The target is a DUF2845 domain-containing protein from Colwelliaceae, possibly just one domain of it.

Target sequence: MMKYTLVTLCVLALWTESIAAAERERATIRCKGGHVRGGMEKFKVMSICGTPLDSDVVSGADQVKVEKLLYKLKKSPSAPLIIFTFKGGRLFSIVESS

Starting nanobody binder, numbered sequentially along the chain: QVKLEESGGGSVQTGGSLRLTCAASGRTSSIDVMGWFRQAPGKEREFVSGIFLDDGFTGYADSVKGRFTISRDNAKNTVDLQMNSLKPEDTAIYYCAADLDAIWYDDPDDYDYWGQGTQVTVSS

Every structure and effect described here is a computed prediction, not a measurement.

Does changing the binder's aspartate 54 to histidine reduce its predicted hold on the target? Yes, the hold is reduced. Asp54, in the CDR2 loop, forms a salt bridge with the target's Arg30, whereas the variant cannot be placed on the target with confidence. Histidine has no negative charge to offer the arginine, which probably explains the loss. The starting design remains the parent sequence, the best so far and the basis for the next step.

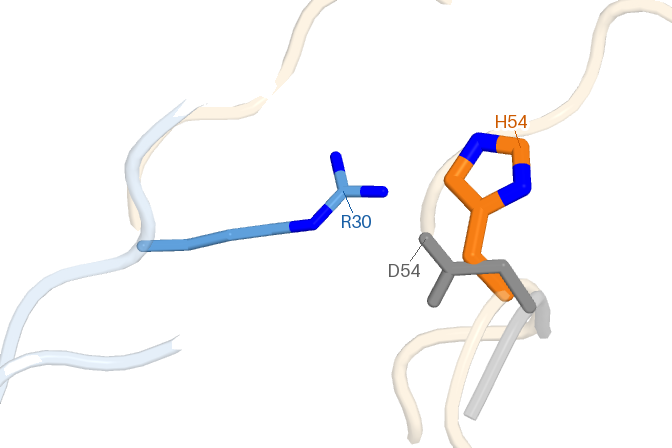
Aspartate 54 to histidine near the target's Arg30, overlaid on the parent's pose, with the old side chain gray, the new one orange and target residues blue. The close-ups each come from a single predicted structure, whose polar contacts are dashed; some don't hold up in repeat predictions, and the text doesn't count them.

Is predicted binding gained or reduced with aspartate 106 to isoleucine? Reduced. In CDR3, Asp106 pairs its charge with the target's Arg26. Isoleucine can make neither a salt bridge nor a side-chain hydrogen bond, and no dependable bound arrangement emerges. The position seems to need a charged partner for the arginine, and Asp106 stays.

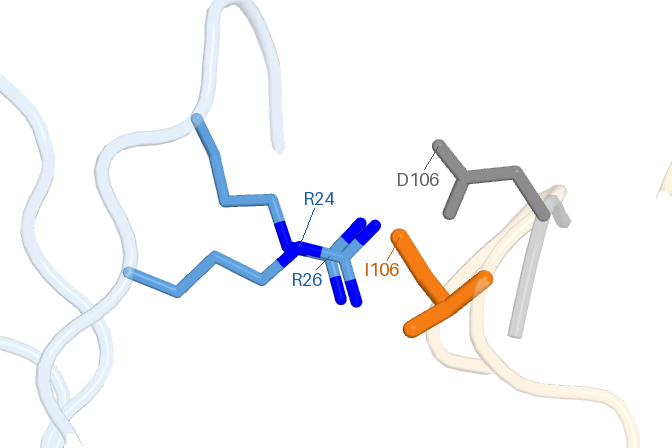
Aspartate 106 to isoleucine near the target's Arg24 and Arg26, overlaid on the parent's pose.

Would you label aspartate 55 to leucine a gain, a loss or neutral for predicted binding? A loss. Asp55 of CDR2 hydrogen-bonds to the target's His35. Leucine is similar in size but nonpolar, and with it the binder's placement becomes uncertain. The missing hydrogen bond is a likely cause, and the substitution is dropped.

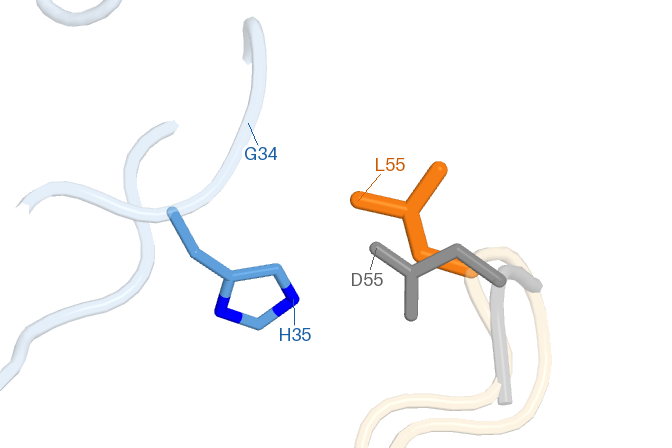
Aspartate 55 to leucine near the target's Gly34 and His35, overlaid on the parent's pose.

Does isoleucine 103 to serine loosen the binder's modelled grip? Yes, it does. Ile103 in CDR3 rests against the target's Ile29, Leu73 and Lys74, while its backbone hydrogen-bonds to that of Arg30. The serine variant has no reliable docking position. Serine could in principle keep the backbone bond, so the trouble probably lies in its small, polar side chain. Ile103 is retained.

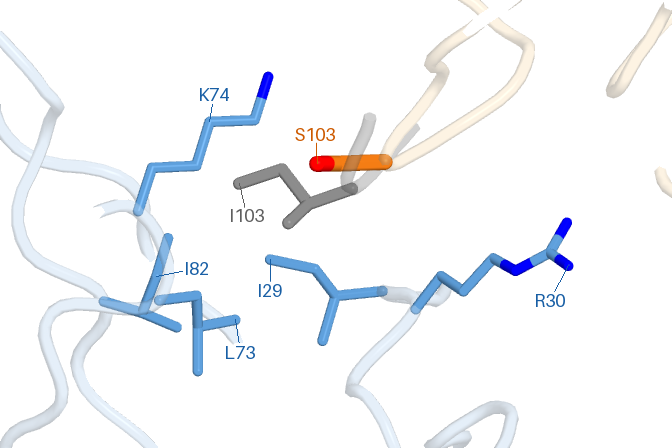
Isoleucine 103 to serine among the target's Ile29, Arg30, Leu73, Lys74 and Ile82.

Is expected binding gained or reduced with aspartate 110 to tyrosine? Neither; it is about the same. Asp110 in CDR3 only grazes the target's Lys74. Tyrosine reaches the target's Glu96 with a hydrogen bond, and the binder's Asp107 gains packing against Arg26. These additions bring no clear benefit, for reasons the contacts leave open, so the parent sequence keeps Asp110.

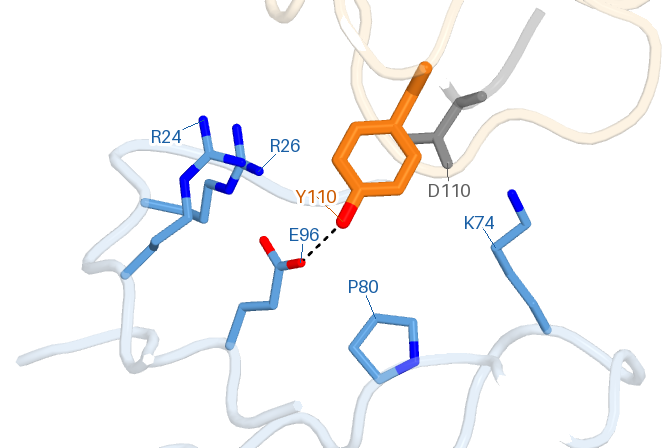
Aspartate 110 to tyrosine with the target's Arg24, Arg26, Lys74, Pro80 and Glu96.

In terms of predicted binding, is isoleucine 103 to valine a gain, a loss or neutral? Roughly neutral. Valine preserves the packing against the target's Ile29, Leu73 and Lys74, along with the backbone bond to Arg30. It is one carbon smaller but still branched and hydrophobic, which appears to be enough. With no advantage, it is not carried forward.

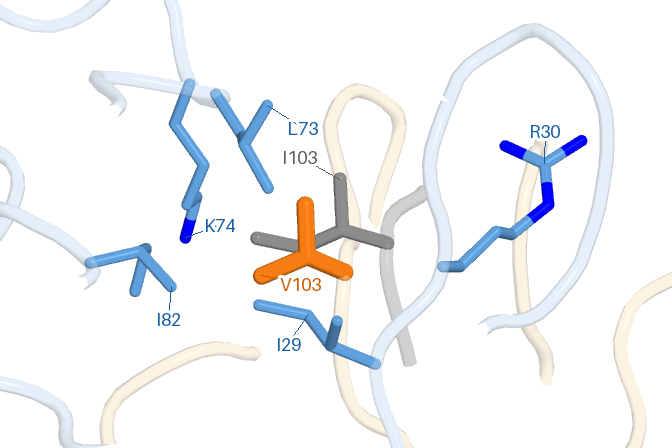
Isoleucine 103 to valine among the target's Ile29, Arg30, Leu73, Lys74 and Ile82.

Does isoleucine 103 to aspartate weaken the computed hold? Yes, the hold is weaker, and the way the two proteins meet is left in doubt. The target's nearby Arg30 and Lys74 might seem to invite an acid, but isoleucine touches the former through its backbone and the latter through packing. A charge probably sits poorly beside the target's Ile29 and Leu73, and the parent sequence stands.

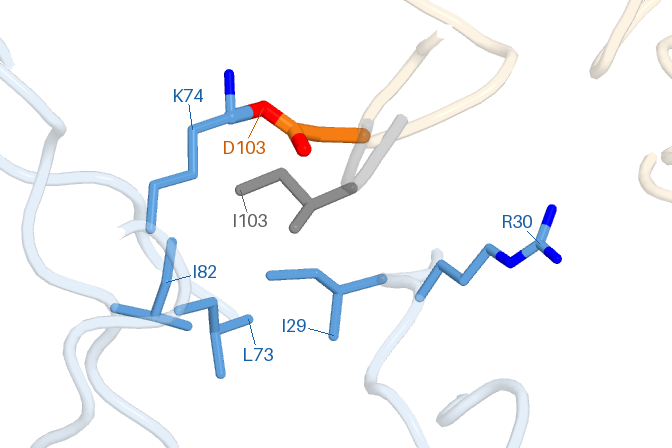
Aspartate in place of isoleucine 103, with the target's Ile29, Arg30, Leu73, Lys74 and Ile82.

Is modelled binding gained or reduced with isoleucine 103 to alanine? Reduced, with no trustworthy complex to inspect. Alanine is nonpolar, but its methyl group is probably too short to cover the target's Ile29 and Leu73. Taken with serine, aspartate and valine, this suggests that the position needs bulk as well as hydrophobicity. Isoleucine stays.

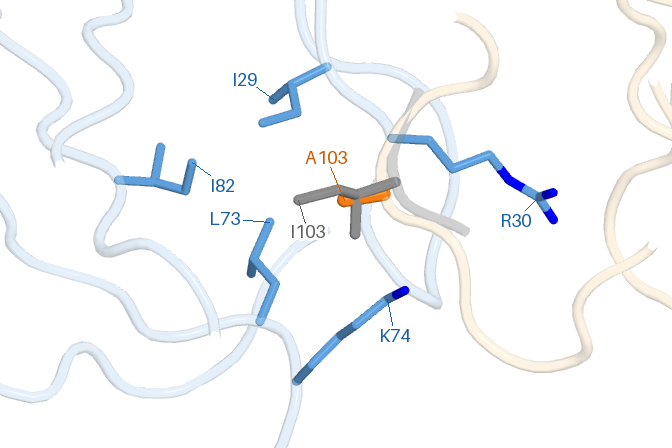
Alanine in place of isoleucine 103, with the target's Ile29, Arg30, Leu73, Lys74 and Ile82.

How would you label isoleucine 103 to valine together with aspartate 106 to alanine: a predicted gain, a loss or neutral? A loss. The variant's position is too uncertain to show what survives of the packing at 103. Since valine alone is tolerated, suspicion falls on Ala106, which cannot form the salt bridge to the target's Arg26, although it is not tested by itself. Neither substitution is kept.

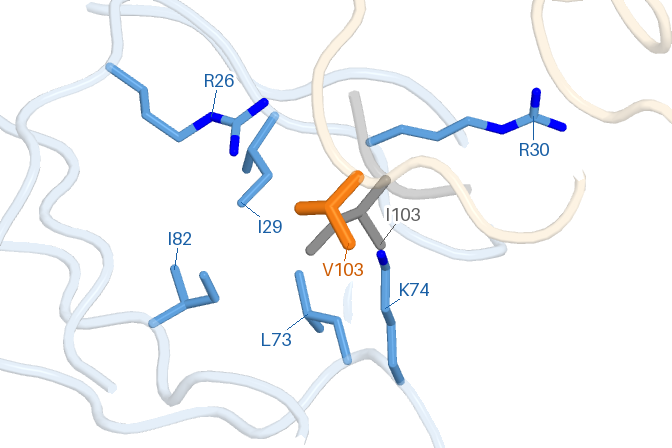
Isoleucine 103 to valine in the paired variant, with the target's Arg26, Ile29, Arg30, Leu73 and Lys74.

Does aspartate 101 to glutamate, combined with aspartate 107 to tyrosine, reduce the predicted hold? No, the hold becomes firmer. Both positions lie in CDR3. Asp101 only brushes the target's Lys74 and Lys75, whereas Glu101 makes a hydrogen bond with Lys74 involving backbone atoms. Asp107 forms salt bridges with the target's Arg24 and Arg26; Tyr107 instead lies against both and hydrogen-bonds to the backbone of Glu25. Aromatic rings suit the flat, charged ends of arginines.

Elsewhere, the binder's Tyr105 gains a hydrogen bond to the target's Thr28, and its Asp109 a salt bridge to Arg24. The credit cannot be divided between the substitutions, and both enter the new parent sequence.

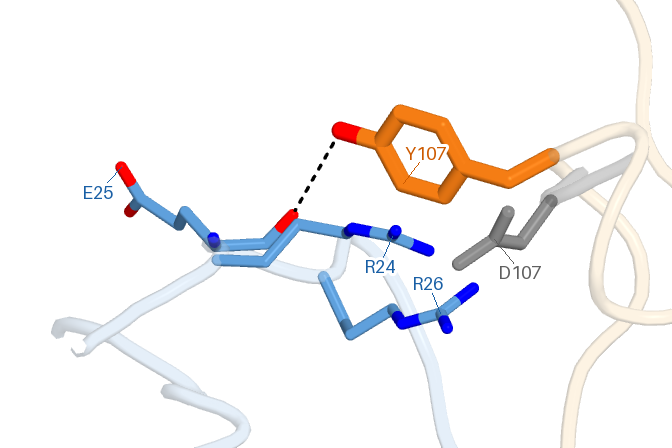
Aspartate 107 to tyrosine with the target's Arg24, Glu25 and Arg26, the old binder overlaid on the new pose.

Is predicted binding gained or reduced with phenylalanine 52 to leucine? Greatly reduced. The ring of Phe52 in CDR2 sits against the target's Arg30 and His35, both of which have planar groups. Leucine remains hydrophobic but offers no flat face, and the variant finds no convincing fit. The ring itself probably matters, and Phe52 is kept.

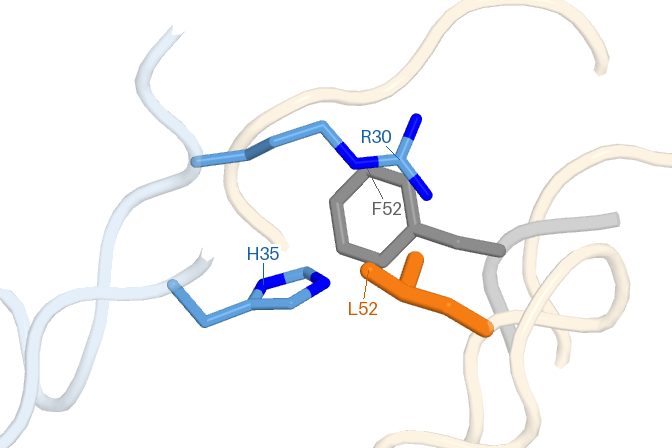
Phenylalanine 52 to leucine beside the target's Arg30 and His35.

Is tyrosine 107 to glutamate a gain, a loss or neutral for expected binding? A loss, and the bound geometry becomes unclear. Glutamate could pair with the target's Arg24 and Arg26, as the original aspartate does. In this parent sequence, however, charge seems a poor replacement for the ring's packing and the hydrogen bond to Glu25. Tyr107 remains.

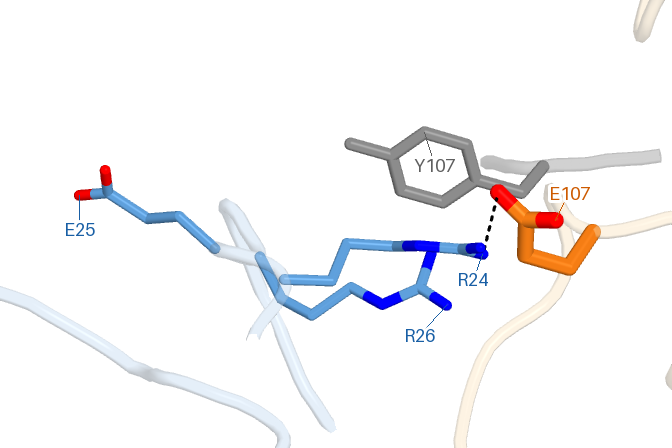
Tyrosine 107 to glutamate beside the target's Arg24, Glu25 and Arg26.

Does phenylalanine 52 to valine reduce the modelled hold? Yes, sharply, leaving no well-defined complex. Valine is smaller than leucine and likewise lacks a ring to lay against the target's Arg30 and His35. The two results suggest that hydrophobicity alone is insufficient here, and the parent sequence is unchanged.

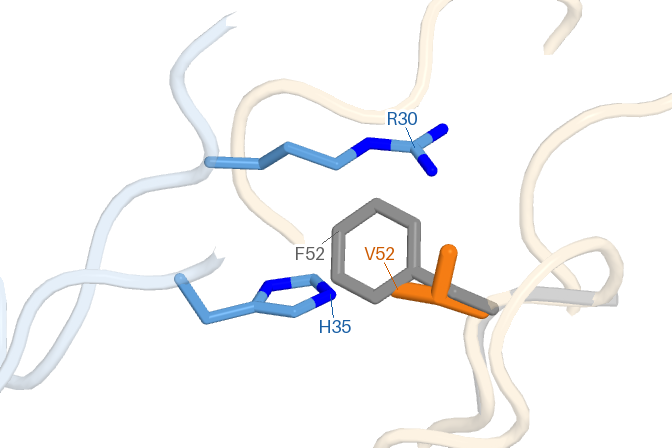
Phenylalanine 52 to valine near the target's Arg30 and His35, overlaid on the parent's pose.

Is computed binding gained or reduced with tyrosine 107 to arginine? Reduced, and the variant cannot be docked reliably. Arginine would bring a positive charge to where tyrosine lies against the target's Arg24 and Arg26, so repulsion may contribute. Yet glutamate also does worse, which points to the loss of tyrosine's contacts as the shared cause. Tyrosine is retained.

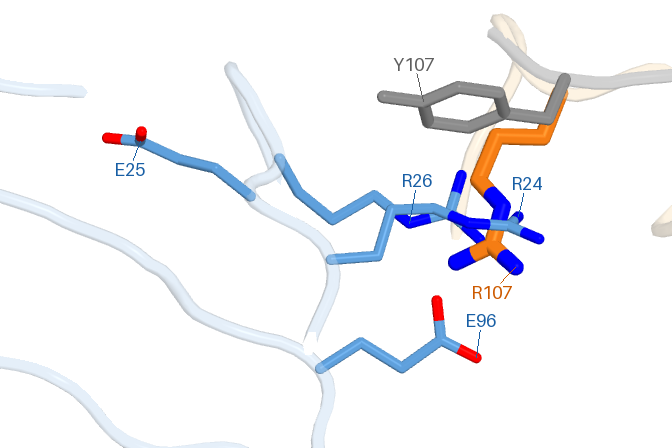
Tyrosine 107 to arginine near the target's Arg24, Glu25, Arg26 and Glu96, overlaid on the parent's pose.

With Glu101 and Tyr107 now present, is aspartate 106 to isoleucine a predicted gain, a loss or neutral? A large loss. Asp106 still forms its salt bridge with the target's Arg26, and replacing it again leaves the binder's position unresolved. Tyr107's packing against the same arginine apparently cannot stand in for the charge pair, so Asp106 stays.

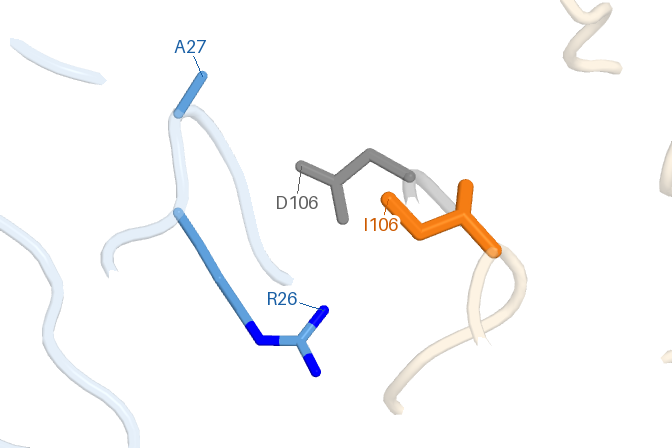
Aspartate 106 to isoleucine beside the target's Arg26 and Ala27.

Does aspartate 106 to glutamate, along with aspartate 110 to glutamine, weaken the expected hold? Yes, greatly, and no credible arrangement is found. In the current parent sequence both aspartates form salt bridges with the target's Arg26. Glu106 keeps its charge but is longer, while Gln110 gives up its charge. Altered reach, lost charge or both could be responsible, and neither substitution goes forward.

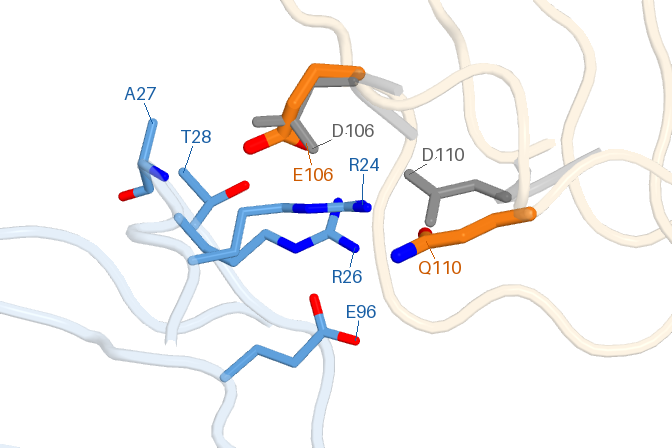
Aspartate 106 to glutamate and aspartate 110 to glutamine near the target's Arg24, Arg26, Ala27, Thr28 and Glu96, overlaid on the parent's pose.

Is predicted binding gained or reduced with aspartate 99 to alanine? Gained. Neither residue at this position, at the base of CDR3, makes lasting contact with the target. The binder's Tyr105 trades its hydrogen bond to the target's Thr28 for packing, and the binder's Asp32 in CDR1 loses its salt bridge to Arg30. These shifts do not explain the improvement, though an indirect effect on loop shape is possible. Ala99 joins the parent sequence.

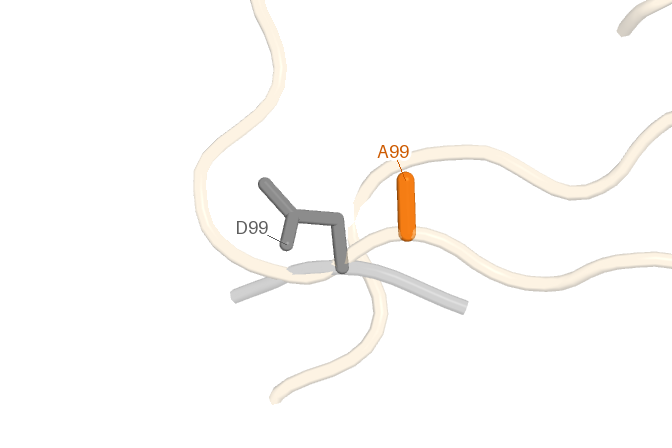
Aspartate 99 to alanine, with no target residue close enough to be drawn.

Would you label tyrosine 105 to arginine, paired with aspartate 109 to asparagine, a gain, a loss or neutral for modelled binding? A large loss. In CDR3, Tyr105 rests on the target's Thr28, which Arg105 scarcely reaches. Asp109's salt bridge with the target's Arg24 gives way to a glancing contact from Asn109, and the binder's Asp110 also loses a salt bridge to Arg24. Both substitutions make the loop less negative beside an arginine-rich surface, a plausible cause, but their effects cannot be separated. Both are discarded.

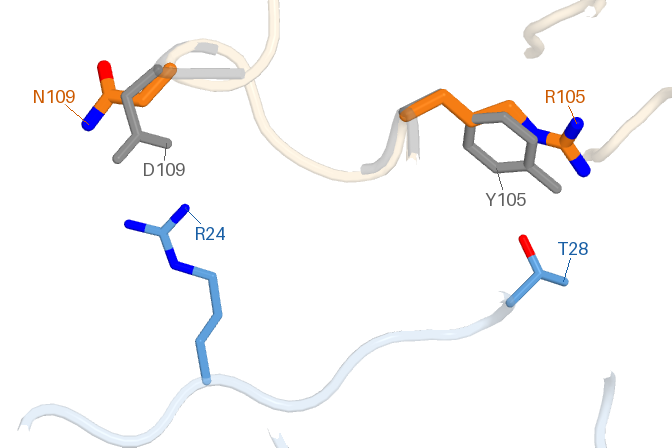
Tyrosine 105 to arginine and aspartate 109 to asparagine, with the target's Arg24 and Thr28.

Does tyrosine 105 to tryptophan reduce the predicted hold? No, the hold becomes firmer. Tryptophan lies against the target's Thr28 as tyrosine does, and the binder's Asp55 gains packing against His35. The larger ring system may cover the threonine better, although the contacts alone do not establish this. Trp105 is kept.

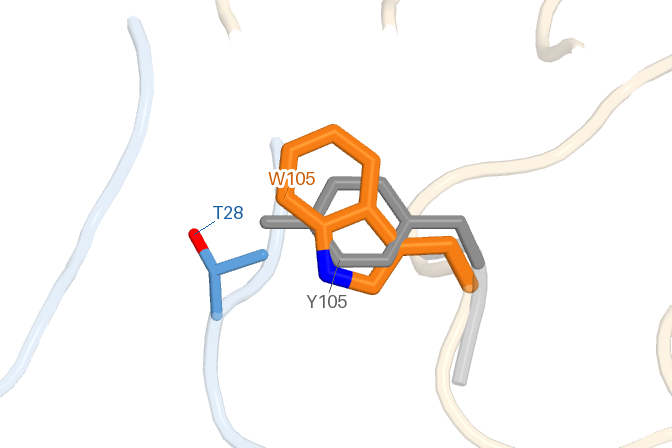
Tyrosine 105 to tryptophan beside the target's Thr28.

The best design overall carries aspartate 99 to alanine, aspartate 101 to glutamate, tyrosine 105 to tryptophan and aspartate 107 to tyrosine. It is predicted to bind far better than the starting nanobody, with a confidently modelled interface.

Final sequence: QVKLEESGGGSVQTGGSLRLTCAASGRTSSIDVMGWFRQAPGKEREFVSGIFLDDGFTGYADSVKGRFTISRDNAKNTVDLQMNSLKPEDTAIYYCAAALEAIWWDYPDDYDYWGQGTQVTVSS

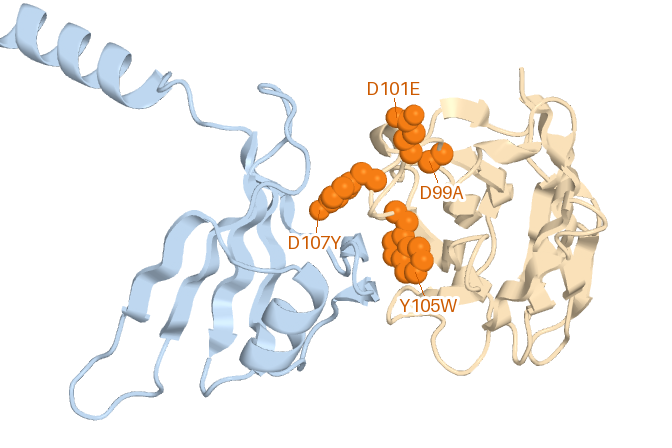
The whole final complex, with the target pale blue, the binder pale orange and side chains that differ from the start as orange spheres.

Against this target, the predictions favor a mix of aromatic rings and short acidic side chains around exposed arginines. In CDR2, they favor the ring of Phe52 against the target's Arg30 and His35, with Asp54 and Asp55 forming salt bridges to Arg30 and Asp55 also hydrogen-bonding to His35. The binder's Phe57 covers the target's Thr28, His35 and Arg37, though it is never varied.

In CDR3, position 103 calls for a branched hydrophobic residue, isoleucine or valine, against the target's Ile29, with its backbone bonded to Arg30. The binder's Trp104, also untested, lies against the target's Arg26, Ile29, Pro80, Ile82 and Glu96. Tryptophan is preferred at 105, over the target's Thr28, and tyrosine at 107, against Arg24 and Arg26. The binder's Asp106 pairs with Arg26 and hydrogen-bonds to the backbone of the target's Ala27, while Asp109 and Asp110 pair with Arg24 and Arg26, respectively. Alanine is favored at 99 without a direct contact, and Glu101 is supported only in combination with Tyr107.

The predictions argue against aliphatic replacements for Phe52, small or polar residues at 103, and swapping Tyr107 for glutamate or arginine. They also disfavor removing the acids at 54, 55 and 106 and, on the weaker evidence of paired substitutions, those at 109 and 110 once Glu101 and Tyr107 are in place.